# A nanobody against L-2,4-diaminobutyric acid acetyltransferase

The target, L-2,4-diaminobutyric acid acetyltransferase from Alphaproteobacteria: MPRDGILGDSVSDLGKGSAGPDRSKPEITFRAPEVEDGSEVWRLIQDINALDDNSMYCNLLQCSHFSETCGLAEMDGEIVGWVSGYRPPSDPDTLFVWQVAVHPKARGQGVAKRLILWVLGQQQNRDVRFLHSTITASNKASWALFTSIAAAYDADMDRDAHFEEELHFDGEAKTEHLVQIGPIRHRRLKQVA

The starting nanobody, numbered sequentially along the chain: DVQLVESGGGSVQAGGSLRLSCAASGKTSGIHFVGWFRQAPGKEREGVAAGLVLYSSFYYADSVKGRFTVSLDNAENTVYLQMNSLKPEDTALYYCAAAVRVESELIIGAFKDYWGQGTQVTVSS

Folding the sequences together gives this model.
Amino acid sequence: MPRDGILGDSVSDLGKGSAGPDRSKPEITFRAPEVEDGSEVWRLIQDINALDDNSMYCNLLQCSHFSETCGLAEMDGEIVGWVSGYRPPSDPDTLFVWQVAVHPKARGQGVAKRLILWVLGQQQNRDVRFLHSTITASNKASWALFTSIAAAYDADMDRDAHFEEELHFDGEAKTEHLVQIGPIRHRRLKQVA
Amino acid sequence: DVQLVESGGGSVQAGGSLRLSCAASGKTSGIHFVGWFRQAPGKEREGVAAGLVLYSSFYYADSVKGRFTVSLDNAENTVYLQMNSLKPEDTALYYCAAAVRVESELIIGAFKDYWGQGTQVTVSS
Repeated sequence: MPRDGILGDSVSDLGKGSAGPDRSKPEITFRAPEVEDGSEVWRLIQDINALDDNSMYCNLLQCSHFSETCGLAEMDGEIVGWVSGYRPPSDPDTLFVWQVAVHPKARGQGVAKRLILWVLGQQQNRDVRFLHSTITASNKASWALFTSIAAAYDADMDRDAHFEEELHFDGEAKTEHLVQIGPIRHRRLKQVA
Repeated sequence: DVQLVESGGGSVQAGGSLRLSCAASGKTSGIHFVGWFRQAPGKEREGVAAGLVLYSSFYYADSVKGRFTVSLDNAENTVYLQMNSLKPEDTALYYCAAAVRVESELIIGAFKDYWGQGTQVTVSS
């Protein structure tokens, strides 16, 4: 069973190899989702995560402008990576990363990191200054991913923020941390990629 | 598991107000997203409002923006939908939904969705 399927590599892969593109594999391209992609994204998540099939992703797209803060990775015409994010109305300079999923066939190529950087690089997200997510303390691959993103931006990373809402109860020891990366200084590309 | 129970539905004249409640119980500490959804007869379910609990702020569907407001009561583990200036078009079965954090070695931010049974809102002209 893969131990970190949403990160695009195993812990051993992070410690051994490049997180960038692998020229021996088909090219991976990135794009924003459209409504029609919902079922394929749902299947990607279901294939990776043997949980109950019900997901809020499709419902949230119906309620919000979710596509502007989400991204898909494709390989050979197949969706192999997904990132969903949210810019809270109260904190519009923040992008919260909700989900990251990478199909095993696309792992070892830094897809998770590349997807998040791709979303942050979109014109509508150039005013994002902080990246947030919640990470379970034991999820080493997620911590490595977000540490790598902070390093890429030369940004501060705060690992000890806590949920402030009562729907998040401390009835037992906390199992996840609010992570904040920022301020982010966006690099401006002067050339067409 | 999480259980969601909606209440506060009913019949009201156009222009009136209703306040829906969604009480959460069980393992509620993992709730990240909450939302209100609705389904009118013969129509697909649609999102009304949704957002992350962390920020206590919400996106609203264009059809309800300015009329509906979501709020949280952290002490009572309850999400509210204040519906003002109700129109006959708002007639629907209203659902509360929550996305709960679950452990997964495969996905950052793995979530399971929970839905309430729904509460009927009927707005007469």

Every structure and binding effect here is a model's prediction, and none is an experimental finding.

## Leu54 in CDR2 and the CDR3 loop

We begin with L54V and R101P. With both in place, the binder is predicted to bind the target worse. Its Leu54 packs against the target's Phe163 and Leu178, while the shorter valine reaches only Phe163. Proline at 101 still touches the target's Glu176 but lacks the charge for arginine's salt bridge. Either loss could be responsible.

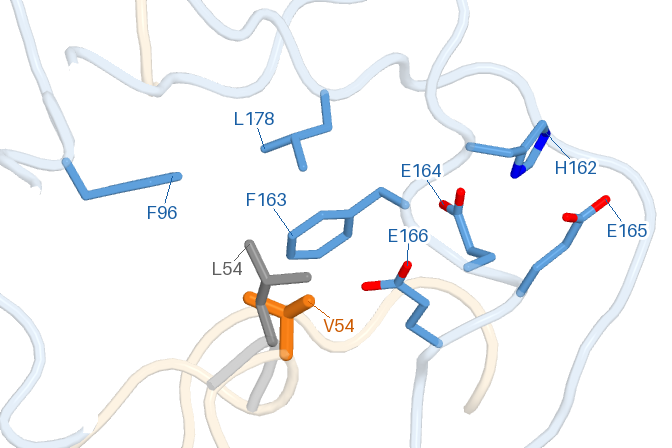
L54V, with the old side chain in gray, the new one in orange, and target residues including Phe163 and Leu178 in blue. In every panel, a dashed line is a polar contact in that particular model; a bond that most other predictions lack is treated as absent in the text.

Next come L54R and F111I, and the binder is now expected to bind less readily. Arg54 keeps leucine's partners but brings a charge to them. Ile111 stays on the target's Trp98 and adds Gln99, though it gives up an aromatic ring. Both are plausible costs, and we cannot separate them.

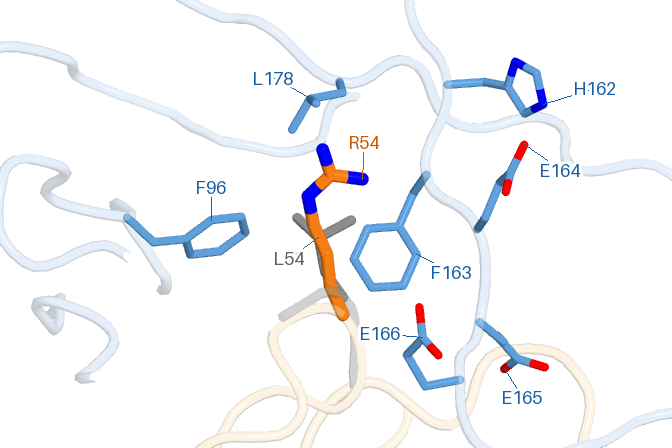
L54R near the target's Phe96, Phe163 and Leu178.

For the D113E variant, the predicted strength of binding grows. The binder's Asp113 lies against the target's Asn54 and Met56, hydrogen-bonding to the Met56 backbone. Glutamate, one methylene longer, bonds instead to Ser55 and the Cys58 backbone, and the binder's Phe33 and Phe37 settle onto target Leu61. The extra reach probably suits this polar stretch. D113E joins the parent sequence, the best design so far and the base for further changes.

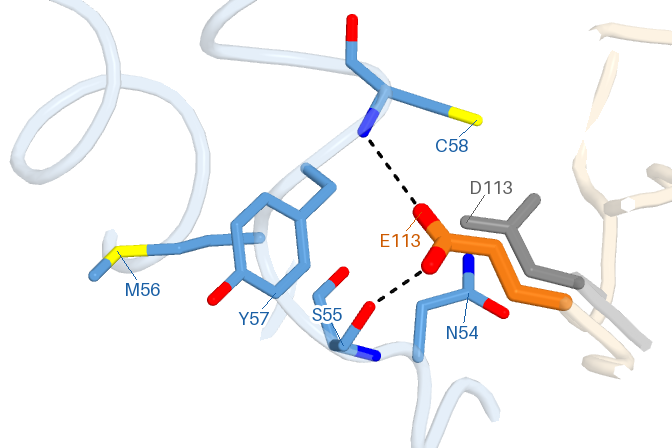
D113E beside target residues Asn54 through Cys58.

## Ile107 in CDR3 and Phe58 in CDR2

In simulations of the complex, the I107Y variant is predicted to bind less favorably than the parent sequence. The binder's Ile107 nestles among the target's Ile45, Ile48, Asn49, Gln99 and Ala101. Tyrosine leaves that site for Val100, and its backbone bonds to Asn139 and Ser142. The ring is probably too large for the space isoleucine fills.

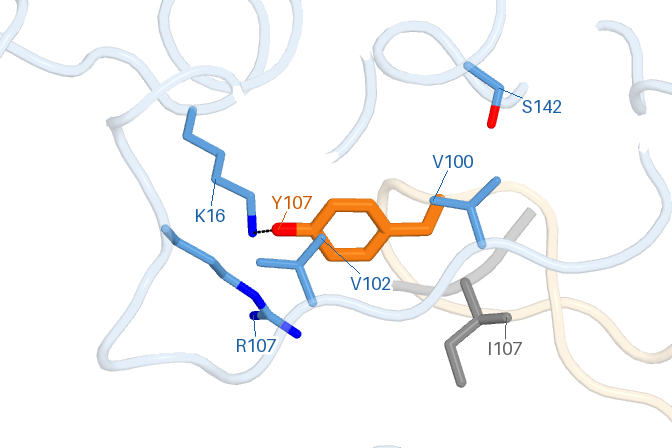
I107Y with the target's Val100, Arg107 and Ser142, the old binder laid onto the new pose.

With F58S and I107A in place, predicted binding is far worse. Of isoleucine's target partners, alanine retains only Ala101, which suggests an underfilled pocket. The binder's Phe58 only grazes target Tyr86 and Pro89, and serine grazes Pro89 alone. The lost packing at 107 is the visible damage, but both changes may contribute.

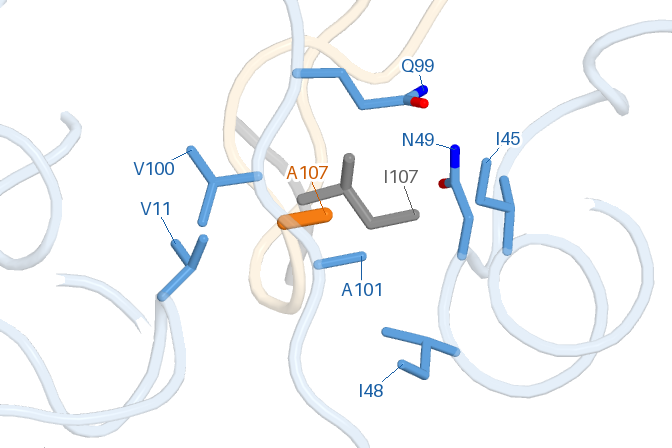
I107A among the target's Ile45, Ile48, Asn49, Gln99 and Ala101.

Now take F58G by itself. The binder is expected to bind less readily, and the faint direct contacts at 58 hardly explain why. Nearby, though, the binder's Leu52 loses the target's Phe96 and Trp98, as it does in the variant with serine at 58. Perhaps the phenylalanine ring helps hold CDR2 in shape.

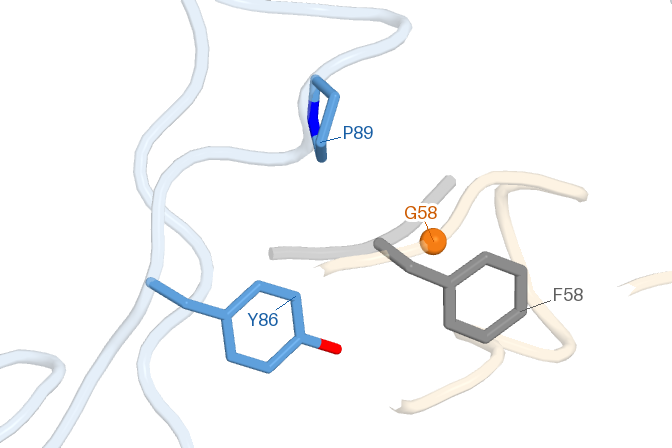
F58G next to the target's Tyr86 and Pro89.

## Ser29 in CDR1 and Arg101 in CDR3

For the variant with S29F and R101Q, the computed strength of binding shrinks. The binder's Ser29 skims the target loop around Phe169, and phenylalanine finds no firm hold there either. Gln101 keeps arginine's hydrogen bond to the target's Thr134 backbone, but loses those to the Thr134 side chain and the charged Glu176. Position 101 is the likelier cause, though it is not isolated.

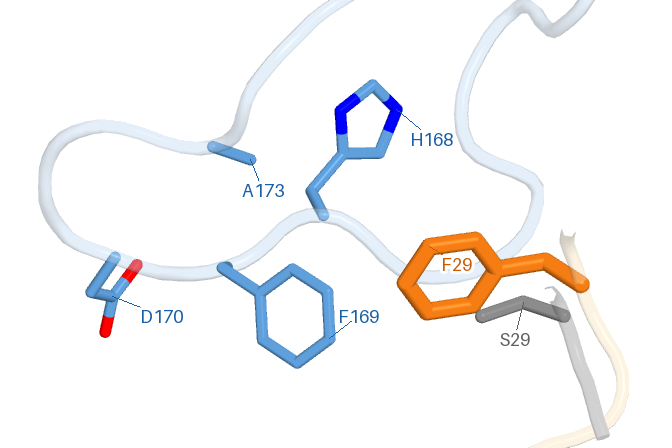
S29F beside the target's His168, Phe169, Asp170 and Ala173.

## Leu52 and its CDR2 neighbors, with Ala110 and Ser104 in CDR3

In the modelled complex, L52I binds about as favorably as the parent sequence. Both isomers pack on the target's Tyr86, Phe96 and Trp98. Isoleucine gives up a backbone hydrogen bond to Tyr86 at no clear cost, so hydrophobic bulk may matter more here. We keep leucine.

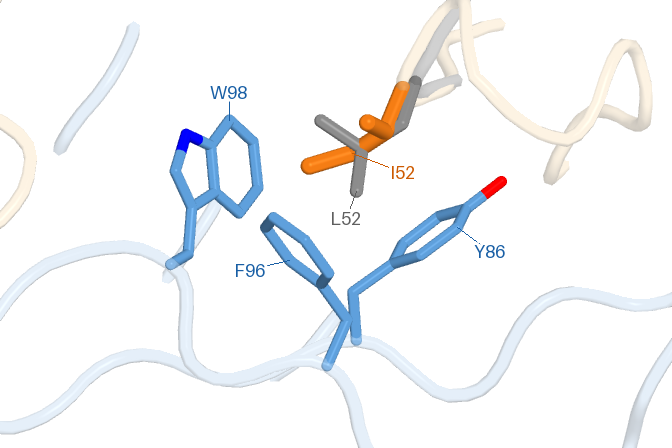
L52I against the target's Tyr86, Phe96 and Trp98.

With A110I in place, the binder is predicted to bind better. Its Ala110 barely reaches the target's Gln99, whereas isoleucine packs against Asn49, Asp53 and Asn54. Next door, the binder's Phe111 gains a backbone-to-backbone hydrogen bond with target Ser55. Even polar residues offer surface to pack on, and the larger side chain probably fills a gap and steadies the loop. We carry A110I forward.

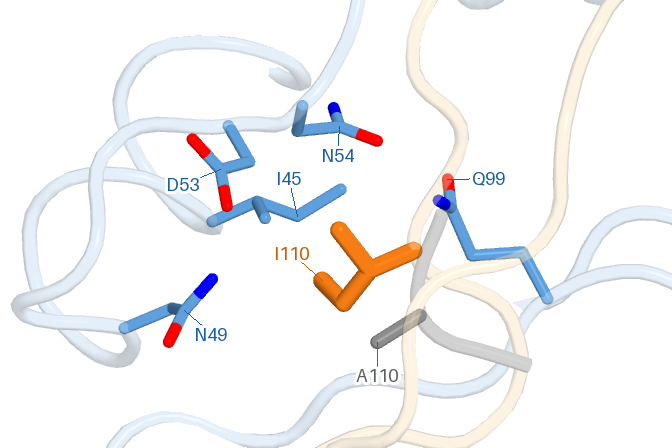
A110I with the target's Asn49, Asp53, Asn54 and Gln99.

Add V53I and S56R, and the modelled binder binds far less readily. Ile53 packs on the target's Leu167 and Phe169, where valine only brushes Phe169. Arg56 reaches target Glu165 and Leu167, where serine has no lasting partner. These gains do not explain the result. The binder's Phe33 does lose target Leu61 and Phe66, so the added bulk may disturb packing elsewhere.

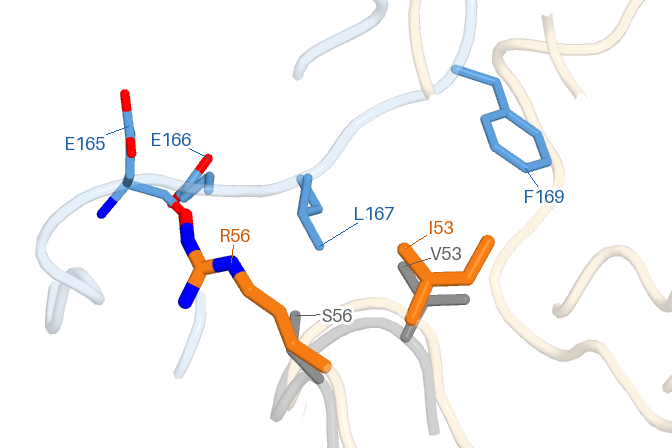
V53I and S56R near the target's Glu165, Leu167 and Phe169.

For the L52V variant, predicted binding strength falls sharply. Valine touches the same target aromatics as leucine and loses the backbone bond to Tyr86, but isoleucine loses that bond without apparent harm. The difference is probably size: one carbon fewer may fill the site too loosely. The binder's Leu54 also slips off target Phe96.

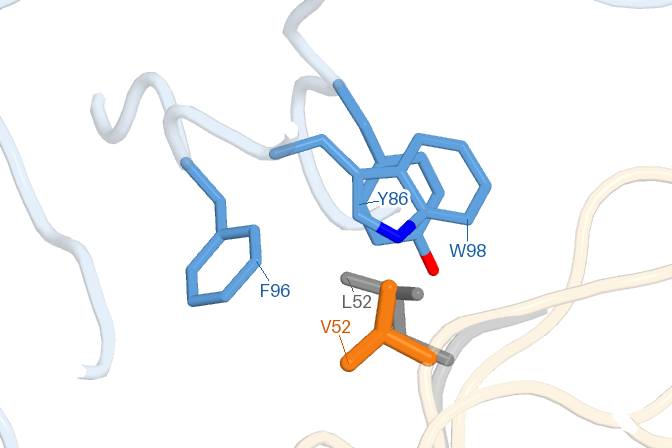
L52V against the target's Tyr86, Phe96 and Trp98.

The variant with Y55I and S104T is computed to bind less favorably than the parent sequence. The binder's Tyr55 packs on target Pro88 and Phe96 and hydrogen-bonds to His132. Isoleucine has no hydroxyl to offer and touches only Pro89, and the whole pose shifts. Thr104 turns serine's glancing contacts into packing on target Asn49 and a backbone bond to Asn139, yet the pair still falls short.

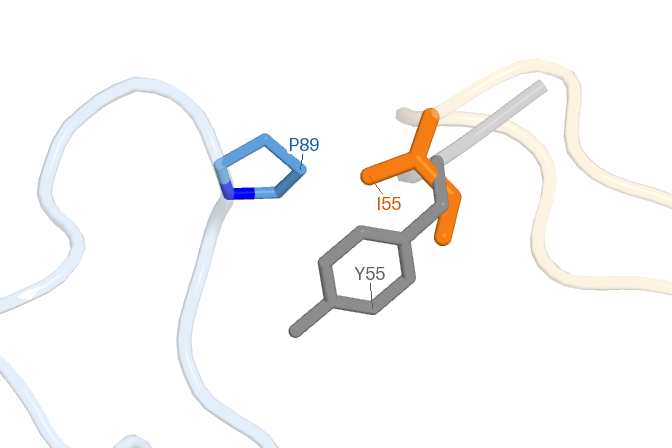
Y55I beside the target's Pro89, the old binder laid onto the new pose.

With Y55W alone, the prediction is far worse binding. Tryptophan moves to the target's Phe66, Tyr86 and Pro89, and the His132 bond disappears. Again the pose shifts and the binder's Leu52 loses target Phe96. Aromatic character is apparently not enough, and the site seems to need tyrosine's shape and hydroxyl.

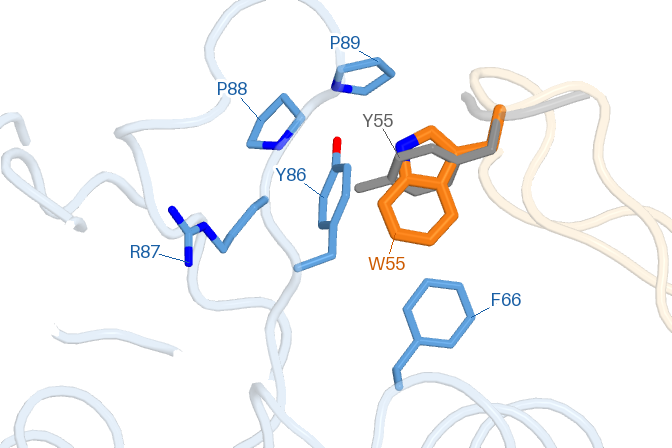
Y55W with the target's Phe66, Tyr86 and Pro89, the old binder laid onto the new pose.

## Thr28 in CDR1, and the 57–59 stretch with CDR3

With T28M, the binder is expected to bind less readily. Its Thr28 lightly touches the target's Phe169 and Asp170, while methionine makes no steady contact and the pose moves. So faint a contact explains little, though a small polar residue may suit this edge.

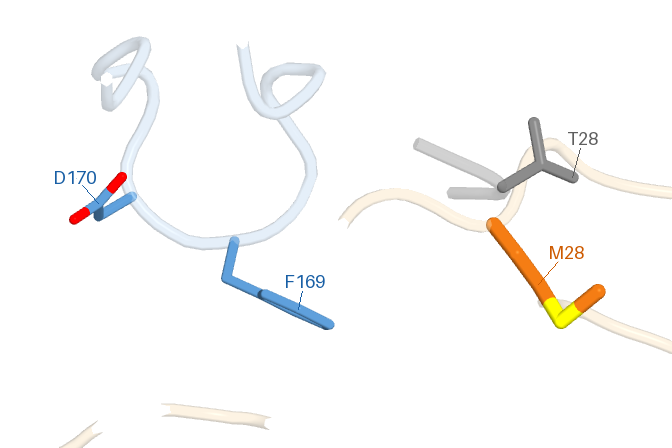
T28M near the target's Phe169 and Asp170.

For F58L with R101G, the predicted strength of binding drops steeply, and no reliable pose emerges. Glycine removes the binder side chain that bonds to the target's Thr134 and Glu176, and leucine replaces the ring that may support CDR2. Without a trustworthy structure, we cannot apportion the damage.

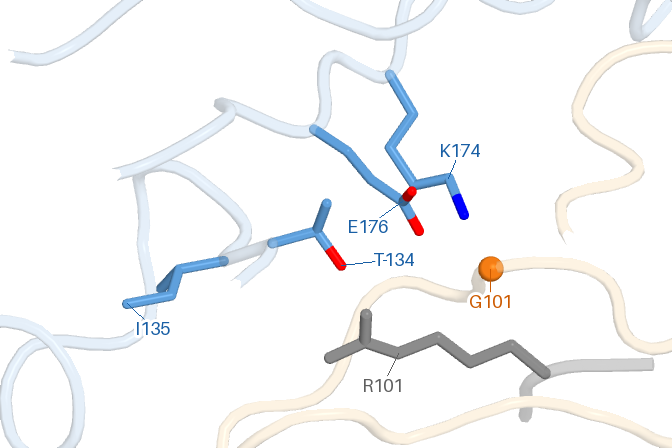
R101G with the target's Thr134, Ile135, Lys174 and Glu176.

In the computed complex, Y59R binds far less favorably than the parent sequence. Like the binder's Tyr59, arginine packs on target Phe66, Tyr86 and Pro89, but its hydrogen bond goes to the backbone of His65 instead of Arg87. A flexible, charged chain is probably a poor substitute for a flat ring on this nonpolar surface.

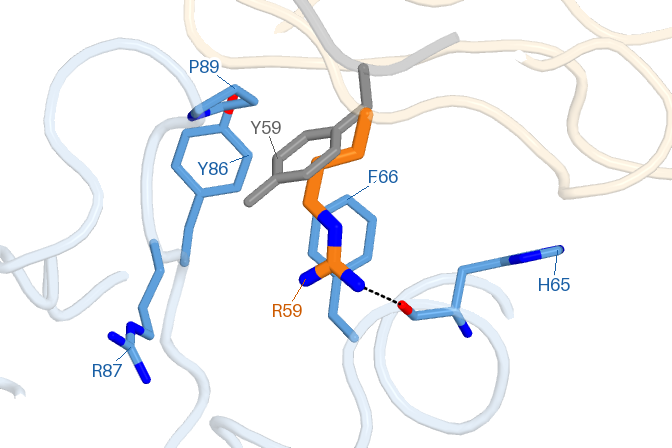
Y59R among the target's His65, Phe66, Tyr86, Arg87 and Pro89.

With S57D and F111Y in place, the binder is predicted to bind worse. Its Ser57 hydrogen-bonds to the target's Ser90 and, through its backbone, to Tyr86. Aspartate stays against Pro89 and Ser90 but loses those bonds. Tyr111 keeps phenylalanine's contacts and adds a bond to the target's Trp98 backbone. That points toward position 57, without proving it.

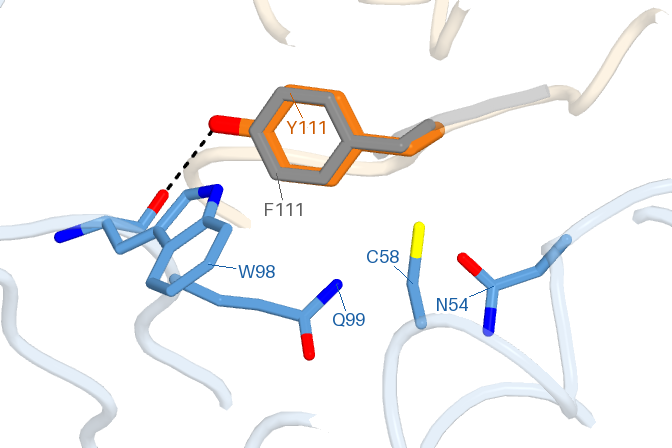
F111Y with the target's Asn54, Cys58, Trp98 and Gln99.

## His32 in CDR1 and Leu106 in CDR3

With H32N and L106D, the modelled binder now binds more readily. Asn32 exchanges histidine's packing on target Phe96 for a hydrogen bond to Trp98. Asp106 gives up leucine's packing on target Ile48 and only skims its surroundings, including the positively charged Arg107.

Meanwhile, the binder's Arg101 leaves its salt bridge with target Glu176, packs on Phe96 and bonds to the backbone of Val97 and Trp98. The smaller residue at 32 may make room for this, but neither change is tested alone. Both are carried forward.

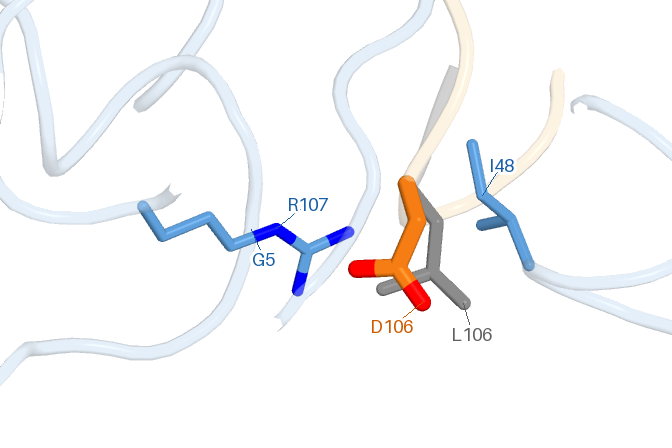
L106D near the target's Gly5, Ile48 and Arg107.

## The whole interface

The best design overall combines H32N, L106D, A110I and D113E. It is predicted to bind far better than the starting nanobody, and its modelled interface is confident.

Its sequence: DVQLVESGGGSVQAGGSLRLSCAASGKTSGINFVGWFRQAPGKEREGVAAGLVLYSSFYYADSVKGRFTVSLDNAENTVYLQMNSLKPEDTALYYCAAAVRVESEDIIGIFKEYWGQGTQVTVSS

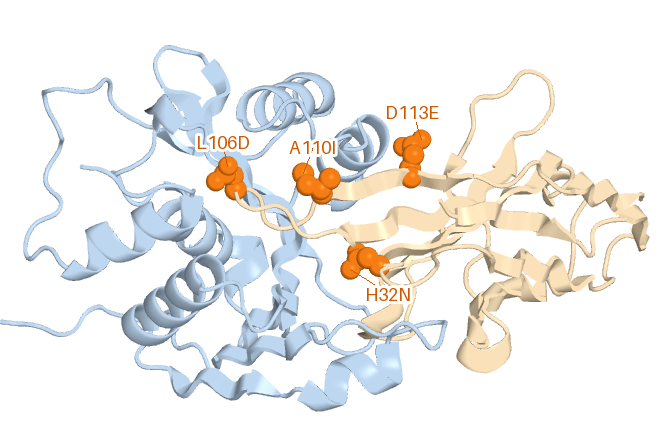
The final complex, with the target in pale blue, the binder in pale orange and side chains that differ from the start as orange spheres.

So what does this target want? In CDR2, the predictions favor leucine or isoleucine at 52, against the target's Tyr86, Phe96 and Trp98. They favor tyrosines at 55 and 59, whose rings pack while their hydroxyls can reach target His132 and the Arg87 backbone. Phe58 is worth keeping despite its scant contact. Leu54 on target Phe163 and Ser57 on target Ser90 also look useful, though the evidence comes from paired changes.

In CDR3, they favor isoleucine at 107 for the pocket by the target's Ile45 and Ile48, isoleucine at 110 against target Asn54, and glutamate at 113 reaching target Ser55. Phe111 rests on the target's Trp98. Every variant that replaces Arg101 fares worse, always alongside another change, and its hydrogen bonds around target Thr134 may matter more than its salt bridge. Asn32 and Asp106 are favored as a pair.

The predictions argue against shrinking binder position 52, putting tryptophan at 55 or tyrosine at 107, charging 59, placing methionine at 28, or enlarging 53 and 56 together. Added bulk is favored where it appears to fill a gap and leaves the rest of the interface largely in place.